The target is the EIIA domain of the Escherichia coli PTS mannitol-specific EIICBA component.

Target (residues written without a chain label): FKLGAENIFLGRKAATKEEAIRFAGEQLVKGGYVEPEYVQAMLDREKLTPTYLGESIAVPHGTVEAKDRVLKTGVVFCQYPEGVRFGEEEDDIARLVIGIAARNNEHIQVITSLTNALDDESVIERLAHTTSVDEVLELLAGR

Starting antibody Fv (residues labelled VH or VL, numbered sequentially along each chain): VH: QVQLVQSGAEVKKPGASVKVSCKASGYEINFFRMHWVRQAPGQGLEWMGYIYDNPIFMKYNEKFKGKATMTSDTSASTAYMELSSLRSDDTAVYYCARTSDRNFSLAYWGQGTTVTVSS VL: DIVMTQSPSTLSASVGDRVTITCKASQSVKKKLAWYQQKPGKAPKLLISDASTLQSGVPSRFSGSGSGTEFTLTISSLQPDDFATYFCQQYRRFPLTFGQGTKLEIK

The predicted pose of the binder on its target:
């Protein structure tokens, strides 16, 4: 999987994490990465434990039981500059919501780049506030 | 319920590598972060990093980048941590630990794996 | 990195004593602070999370307080089973960091 401009959605707003998860799931469906039932699987997975990683990043994905609903590996990058609560604590706010569908636990290069970005608060701030899709692609392609 | 069972003690020579396993039971391994924590003899606790499966996210303490490699195998319900280019100061007890159901504190711990590096 | 500093490093006390261990963070960790107990040859055991939330199965004589940069662990009436090393740990920011430990010894 290679992250492209068609998988990046900037300037989003959501009142709840469920709204943000549903949007990400719908973009995965629209992109042909998952069957429609995967959206509910993402919501169900979030109920088990929050997918909030800290550092303003959440990574919603489906339950293990929904793996057969993944048609091909894909990622959608959704930016929420004003934030969405994704964790149990008041300050567990995600500004980057990364919807993930992985087929057969395939390696996803963009996840490696995102993990590296977790080490660099300045990169996270740029990703959270940029209005440039090209800047997102540059920052996640391995600076 | 939740149990983390680690592989047995290892004795290695400098320059070798070692791979420690942590078998999880009582929950689905990919739903929670799996952390690795080291404790040198007579010393405190030192966080090494975590791995989060499906899809895999990893976060390393910078001190251990290039030294430690964390992986997991969801089908075997097992997490792994490999140390490369071992030195005598890598002698320590290595723990796997899983986060709480409610927050990011470390609620469940493996029994520890002693790695001894001696010439 | 957030440096966690515990005091005292060693504490001698008798059964029945009230003991207090302090943990200071180099910057605010809000309430993202845990306390662990460790006995020789054993893995750490989580006692308290979120600064003051007692873990299930932990005796009520253990309590935690604080927020921001200063935290305390209190044992109201020390029991023989409580002689161990205690660690605080912040989980607000990466890397996760532990205090250096407080060894609680029998007097």

All structures and binding effects here are computed, not measured, and may be mistaken.

Problem: Are VH N30E and VH N54G likely to make the starting antibody stickier toward the target?

Solution: No, it is predicted to be less sticky, though with some doubt. VH E30 settles against V64, but VH G54 lacks the asparagine's backbone hydrogen bond to H61, and VH K65 loses its salt bridge to D119. Glycine may loosen CDR-H2, although either substitution could be responsible. The start remains the reference, the design each new mutant is built on and compared with.

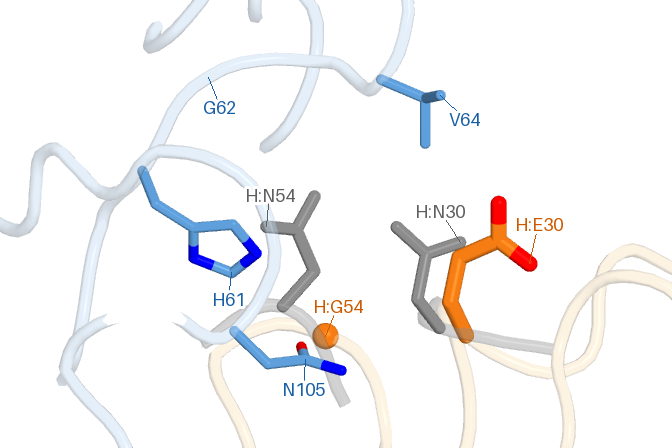
VH N30E and VH N54G, with old side chains gray, new ones orange, and target H61, G62, V64 and N105 blue. These views use one predicted model apiece and draw its polar contacts as dashes; the description keeps to bonds found in a majority of the models.

Problem: Does combining VH P55G, VH R102N and VL F94T strengthen or weaken the complex?

Solution: It greatly weakens the modelled complex, so the reference stays. Beforehand, VH P55 rests on H61 and I100, VL F94 lies against E55, and VH R102 only grazes E88. The mutant cannot be placed reliably on the target, so its contacts offer no explanation.

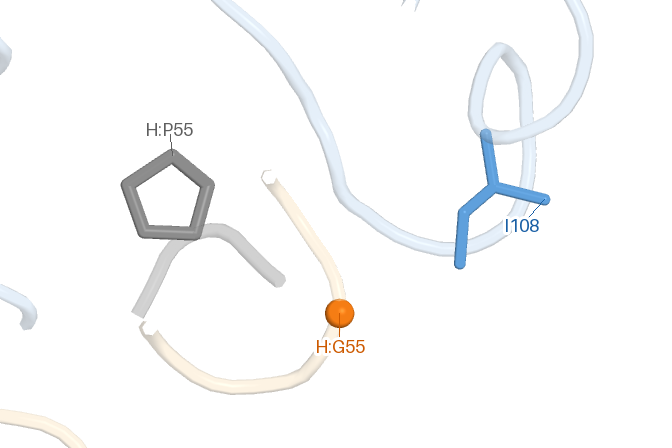
VH P55G near target I108, with the old binder laid onto the new pose.

Problem: If we swap in VH F57W, does the antibody hold onto the target any differently?

Solution: Yes, it is predicted to hold on far better, and this mutant becomes the reference. The CDR-H2 phenylalanine touches L53, V59, I111 and L114. Tryptophan keeps these and reaches I100, T115 and L118, suggesting that its larger ring fills this mostly hydrophobic patch more completely. Nearby, VH D53 gains a salt bridge to R45 and replaces VH N54 as a hydrogen-bond partner of H61.

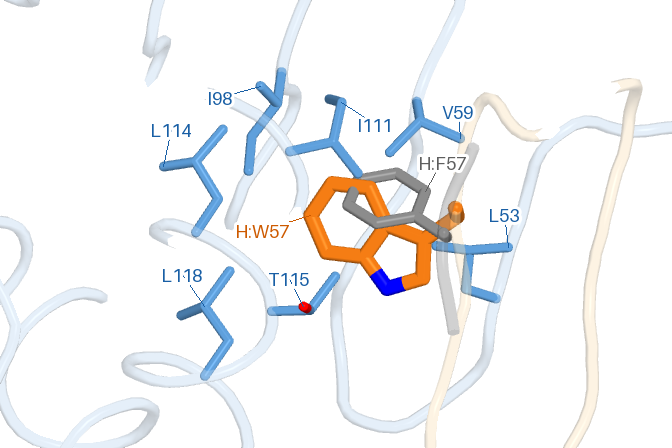
VH F57W among target L53, V59, I98, I111, L114, T115 and L118.

Problem: Is there any binding benefit from VH F31L, VH M58I and VL R92L?

Solution: Yes, a predicted benefit, and all three carry forward. In CDR-H1, VH L31 still sits against R45 and L48 and keeps the backbone hydrogen bond to T49, so an aromatic ring seems unnecessary. VH I58, like the methionine, only brushes T115, while VL L92 comes just within reach of E55. H61 trades VH D53 for VH N54 again. These shifts neither clearly explain the gain nor single out a substitution.

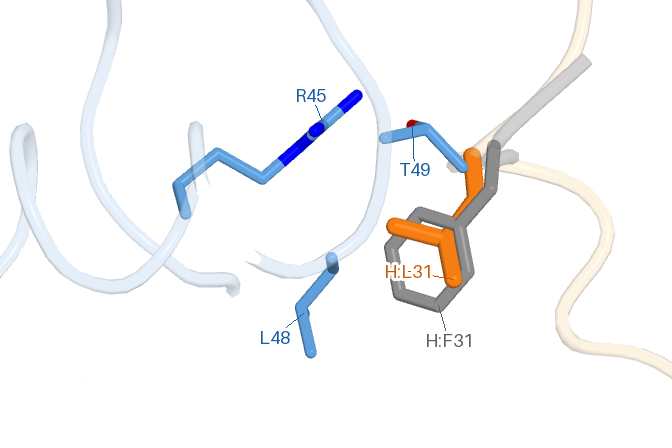
VH F31L beside target R45, L48 and T49.

Problem: Are VH Y52V, VH N54S and VH P55H tolerated without loss of affinity?

Solution: Yes, predicted affinity is about unchanged, and the reference stays. VH V52 gives up the tyrosine's hydrogen bond to R45 and most of its packing, and VH S54 loses the bonds to H61 and K67. New contacts may compensate: VH H55 hydrogen-bonds to N105, and VH I56 takes over the proline's packing against H61 and I100.

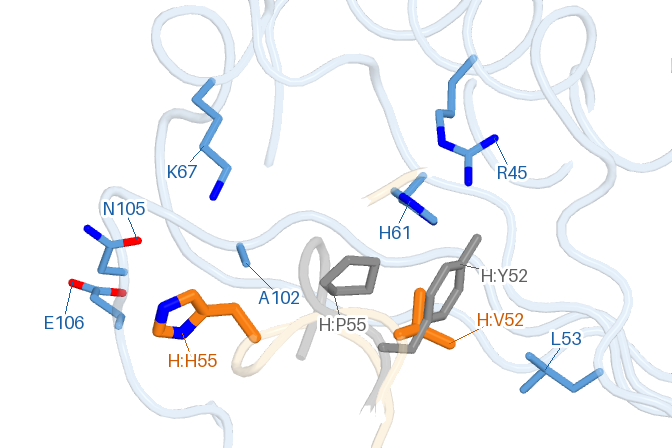
VH P55H and VH Y52V with target R45, L53, H61, K67, A102, N105 and E106.

Problem: Is VH N54D likely to make the antibody stickier?

Solution: No, binding is expected to stay much the same, and the substitution is not kept. Aspartate exchanges hydrogen bonds to H61 and K67 for a salt bridge with K67. The new charge pair may simply repay what is lost.

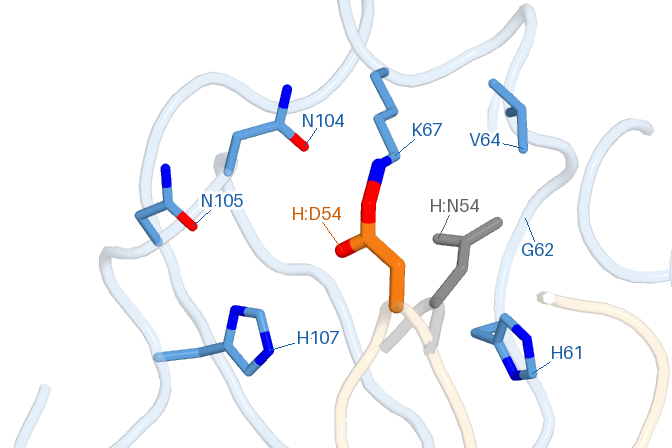
VH N54D with target H61, G62, V64, K67, N104, N105 and H107.

Problem: Does pairing VH N54G with VH W57F strengthen or weaken the complex?

Solution: It weakens the predicted complex, so the reference stands. VH F57 keeps L53, V59 and I111 but falls short of I100, T115 and L118, while VH G54 loses the bonds to H61 and K67. This fits the earlier advantage of tryptophan, though glycine may share the blame.

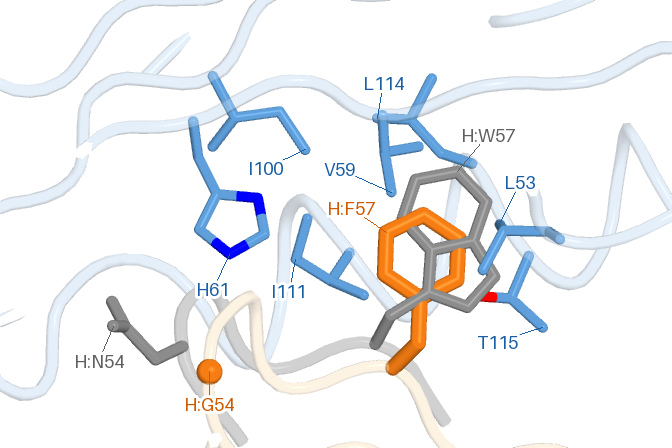
VH W57F and VH N54G with target L53, V59, H61, I100, I111, L114 and T115.

Problem: If we swap in VH I58Q and VH F104L, does the antibody hold on any differently?

Solution: Yes, its computed hold slips slightly, and neither is kept. In CDR-H3, VH F104 lies against the target loop of Y52, L53 and G54, which leucine only skims. VH position 58 has little contact with T115 either way. Lost ring packing is therefore a plausible cause, but is not tested alone.

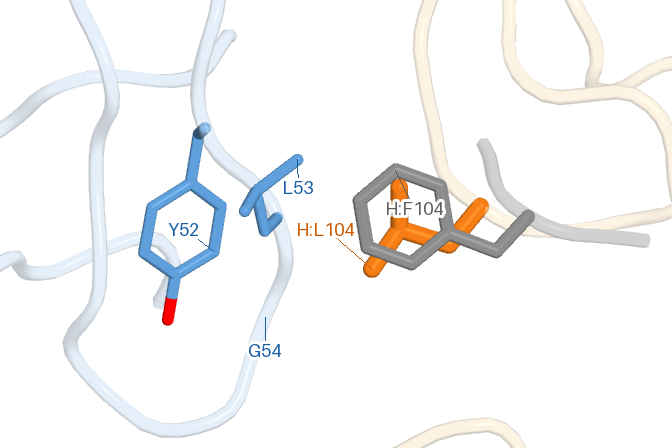
VH F104L beside target Y52, L53 and G54.

Problem: Is there any binding benefit from VH R33Q with VH P55G?

Solution: Yes, a predicted benefit, making this the new reference. Yet both positions lose contacts: VH Q33 lacks the arginine's hydrogen bond to the L53 backbone, and VH G55 leaves H61 and I100. Meanwhile, VH D53 regains its salt bridge to R45 and hydrogen bond to H61. Removing a rigid proline, or a positive charge, may let CDR-H2 settle more favorably.

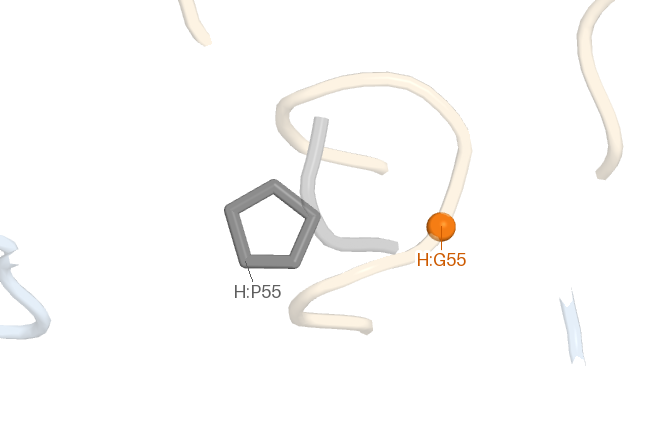
VH P55G, with the old binder laid onto the new pose and no target residue close enough to draw.

Problem: Are VH Q33L, VL R93E and VL F94K tolerated without loss of affinity?

Solution: Yes, modelled affinity is about the same, and the reference stays. VH L33, like glutamine, scarcely reaches L53, and VL K94 preserves the packing and backbone hydrogen bond with E55. VL E93 loses the salt bridge to E121 and puts negative charge near both E55 and E121. The contacts do not explain why this costs so little.

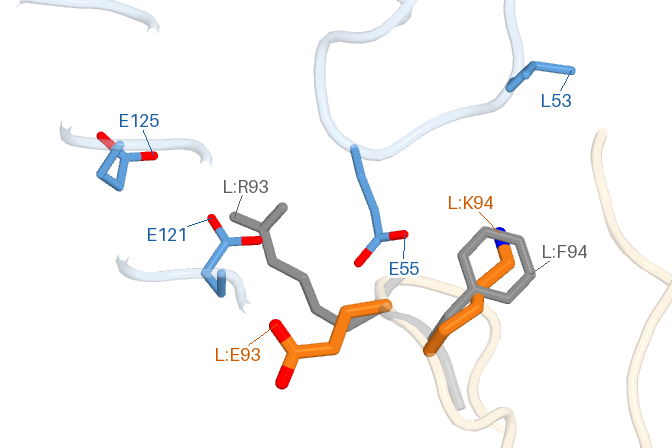
VL R93E and VL F94K with target L53, E55, E121 and E125.

Problem: Are VH I58L, VH F104R and VL R93K likely to make the antibody stickier?

Solution: No, predicted binding is essentially level, and none is adopted. VH R104 keeps the packing against Y52 and G54 and adds a salt bridge to D92, perhaps offsetting lost contact with L53. VH L58 remains peripheral, and VL K93 preserves the charge pair with E121.

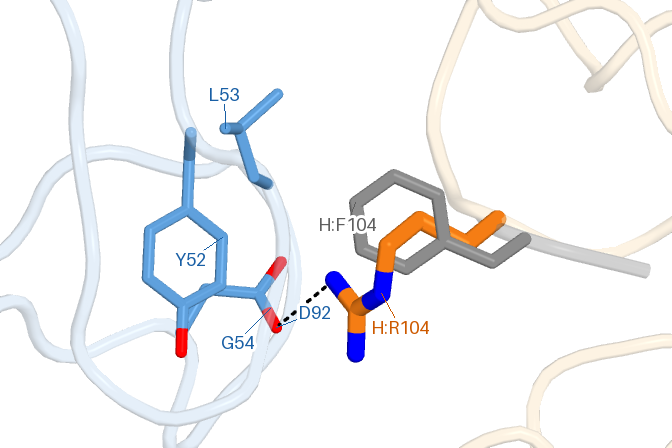
VH F104R with target Y52, L53, G54 and D92.

Problem: Do VL R93K and VL F94T strengthen or weaken the complex?

Solution: They are predicted to do neither, leaving the reference in place. In CDR-L3, VL K93 still pairs with E121, and VL T94 hydrogen-bonds to E55 where phenylalanine offered packing and a backbone bond. The ring appears dispensable beside this acidic residue.

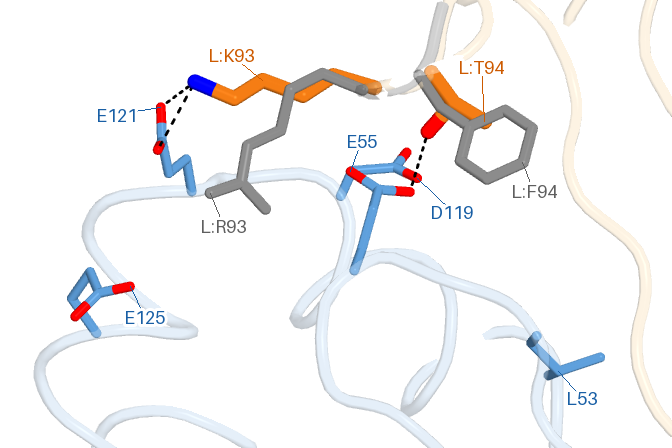
VL R93K and VL F94T with target L53, E55, D119, E121 and E125.

Problem: If we swap in VH Q33D and VL D50N, does the antibody hold on any differently?

Solution: Yes, its predicted hold weakens, and both are dropped. In CDR-L2, VL N50 rests against E89 and removes a like-charge pairing, which looks helpful. VH D33 still only grazes L53, but VH D53 loses its salt bridge to R45 and VH Y52 leaves V59. The added acid may unsettle CDR-H2, though its effect is not isolated.

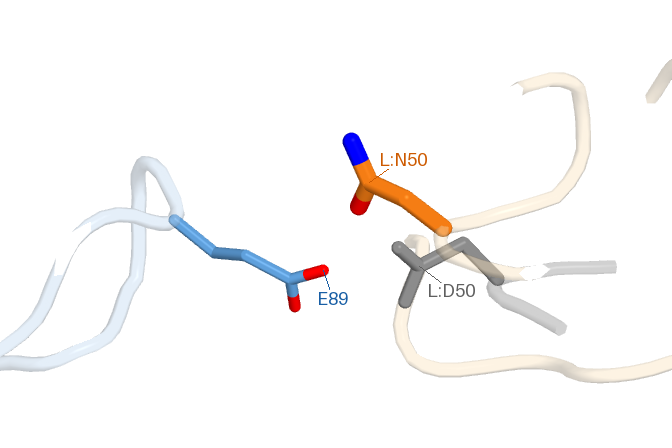
VL D50N beside target E89.

Problem: Is there any binding benefit from VL R93K alone?

Solution: No benefit and no harm are predicted, so the reference keeps arginine. Both side chains are long and positive, and both lie against E121 and form a salt bridge with it.

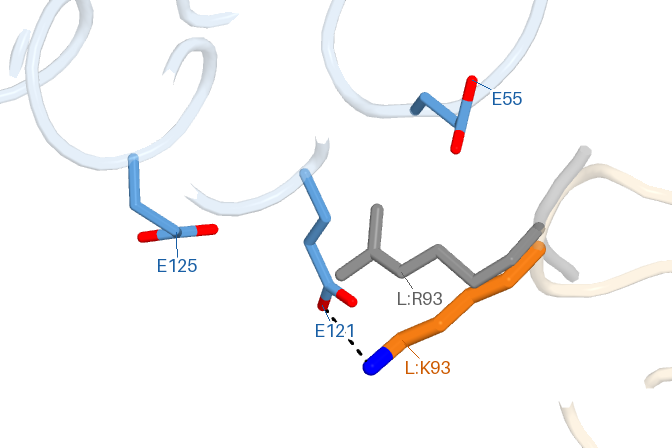
VL R93K with target E55, E121 and E125.

Problem: Is VL F94E tolerated without loss of affinity?

Solution: Yes, computed affinity is about unchanged, and the reference stays. Glutamate loses the ring's packing and sits near the like charges of E55 and D119. The backbone hydrogen bond to E55 survives, and because it needs no particular side chain, it may help explain the tolerance.

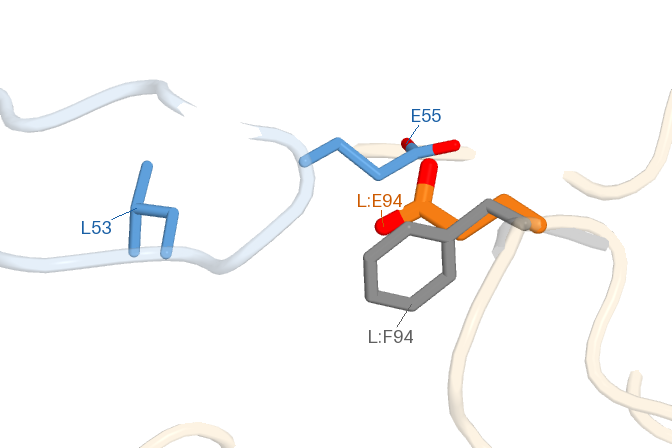
VL F94E beside target L53 and E55.

The best design overall carries VH F31L, VH R33Q, VH P55G, VH F57W, VH M58I and VL R92L. Its interface is confidently modelled, and it is predicted to bind far better than the start.

Final sequence: VH: QVQLVQSGAEVKKPGASVKVSCKASGYEINLFQMHWVRQAPGQGLEWMGYIYDNGIWIKYNEKFKGKATMTSDTSASTAYMELSSLRSDDTAVYYCARTSDRNFSLAYWGQGTTVTVSS VL: DIVMTQSPSTLSASVGDRVTITCKASQSVKKKLAWYQQKPGKAPKLLISDASTLQSGVPSRFSGSGSGTEFTLTISSLQPDDFATYFCQQYLRFPLTFGQGTKLEIK

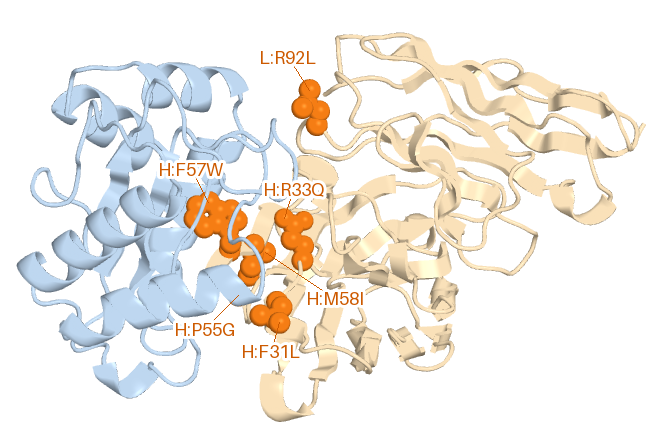
The whole final complex, with the target pale blue, the binder pale orange, and side chains that differ from the start as orange spheres.

Above all, the predictions favor tryptophan at VH 57, covering the largely hydrophobic patch of L53, V59, I98, I100, I111, T115 and L118. It is the only gain traced to a single substitution. Around it, the favored design offers R45 and H61 an aromatic and an acidic partner in VH Y52 and VH D53, with nonpolar packing from VH L31, VH F32 and VH I56. Phenylalanine or arginine suits VH 104. Positive side chains at VH 59, VH 65 and VL 32 meet the target's acidic residues, although none is varied here. VL 93 and VL 94 also touch acidic residues but accept very different side chains.

The predictions argue against shrinking VH W57 to phenylalanine. More tentatively, since each appears only in combinations, they disfavor glycine at VH 54, aspartate at VH 33 and leucine at VH 104. VH R102N also deserves caution: both its companions in the greatly weakened mutant are tolerated in other backgrounds.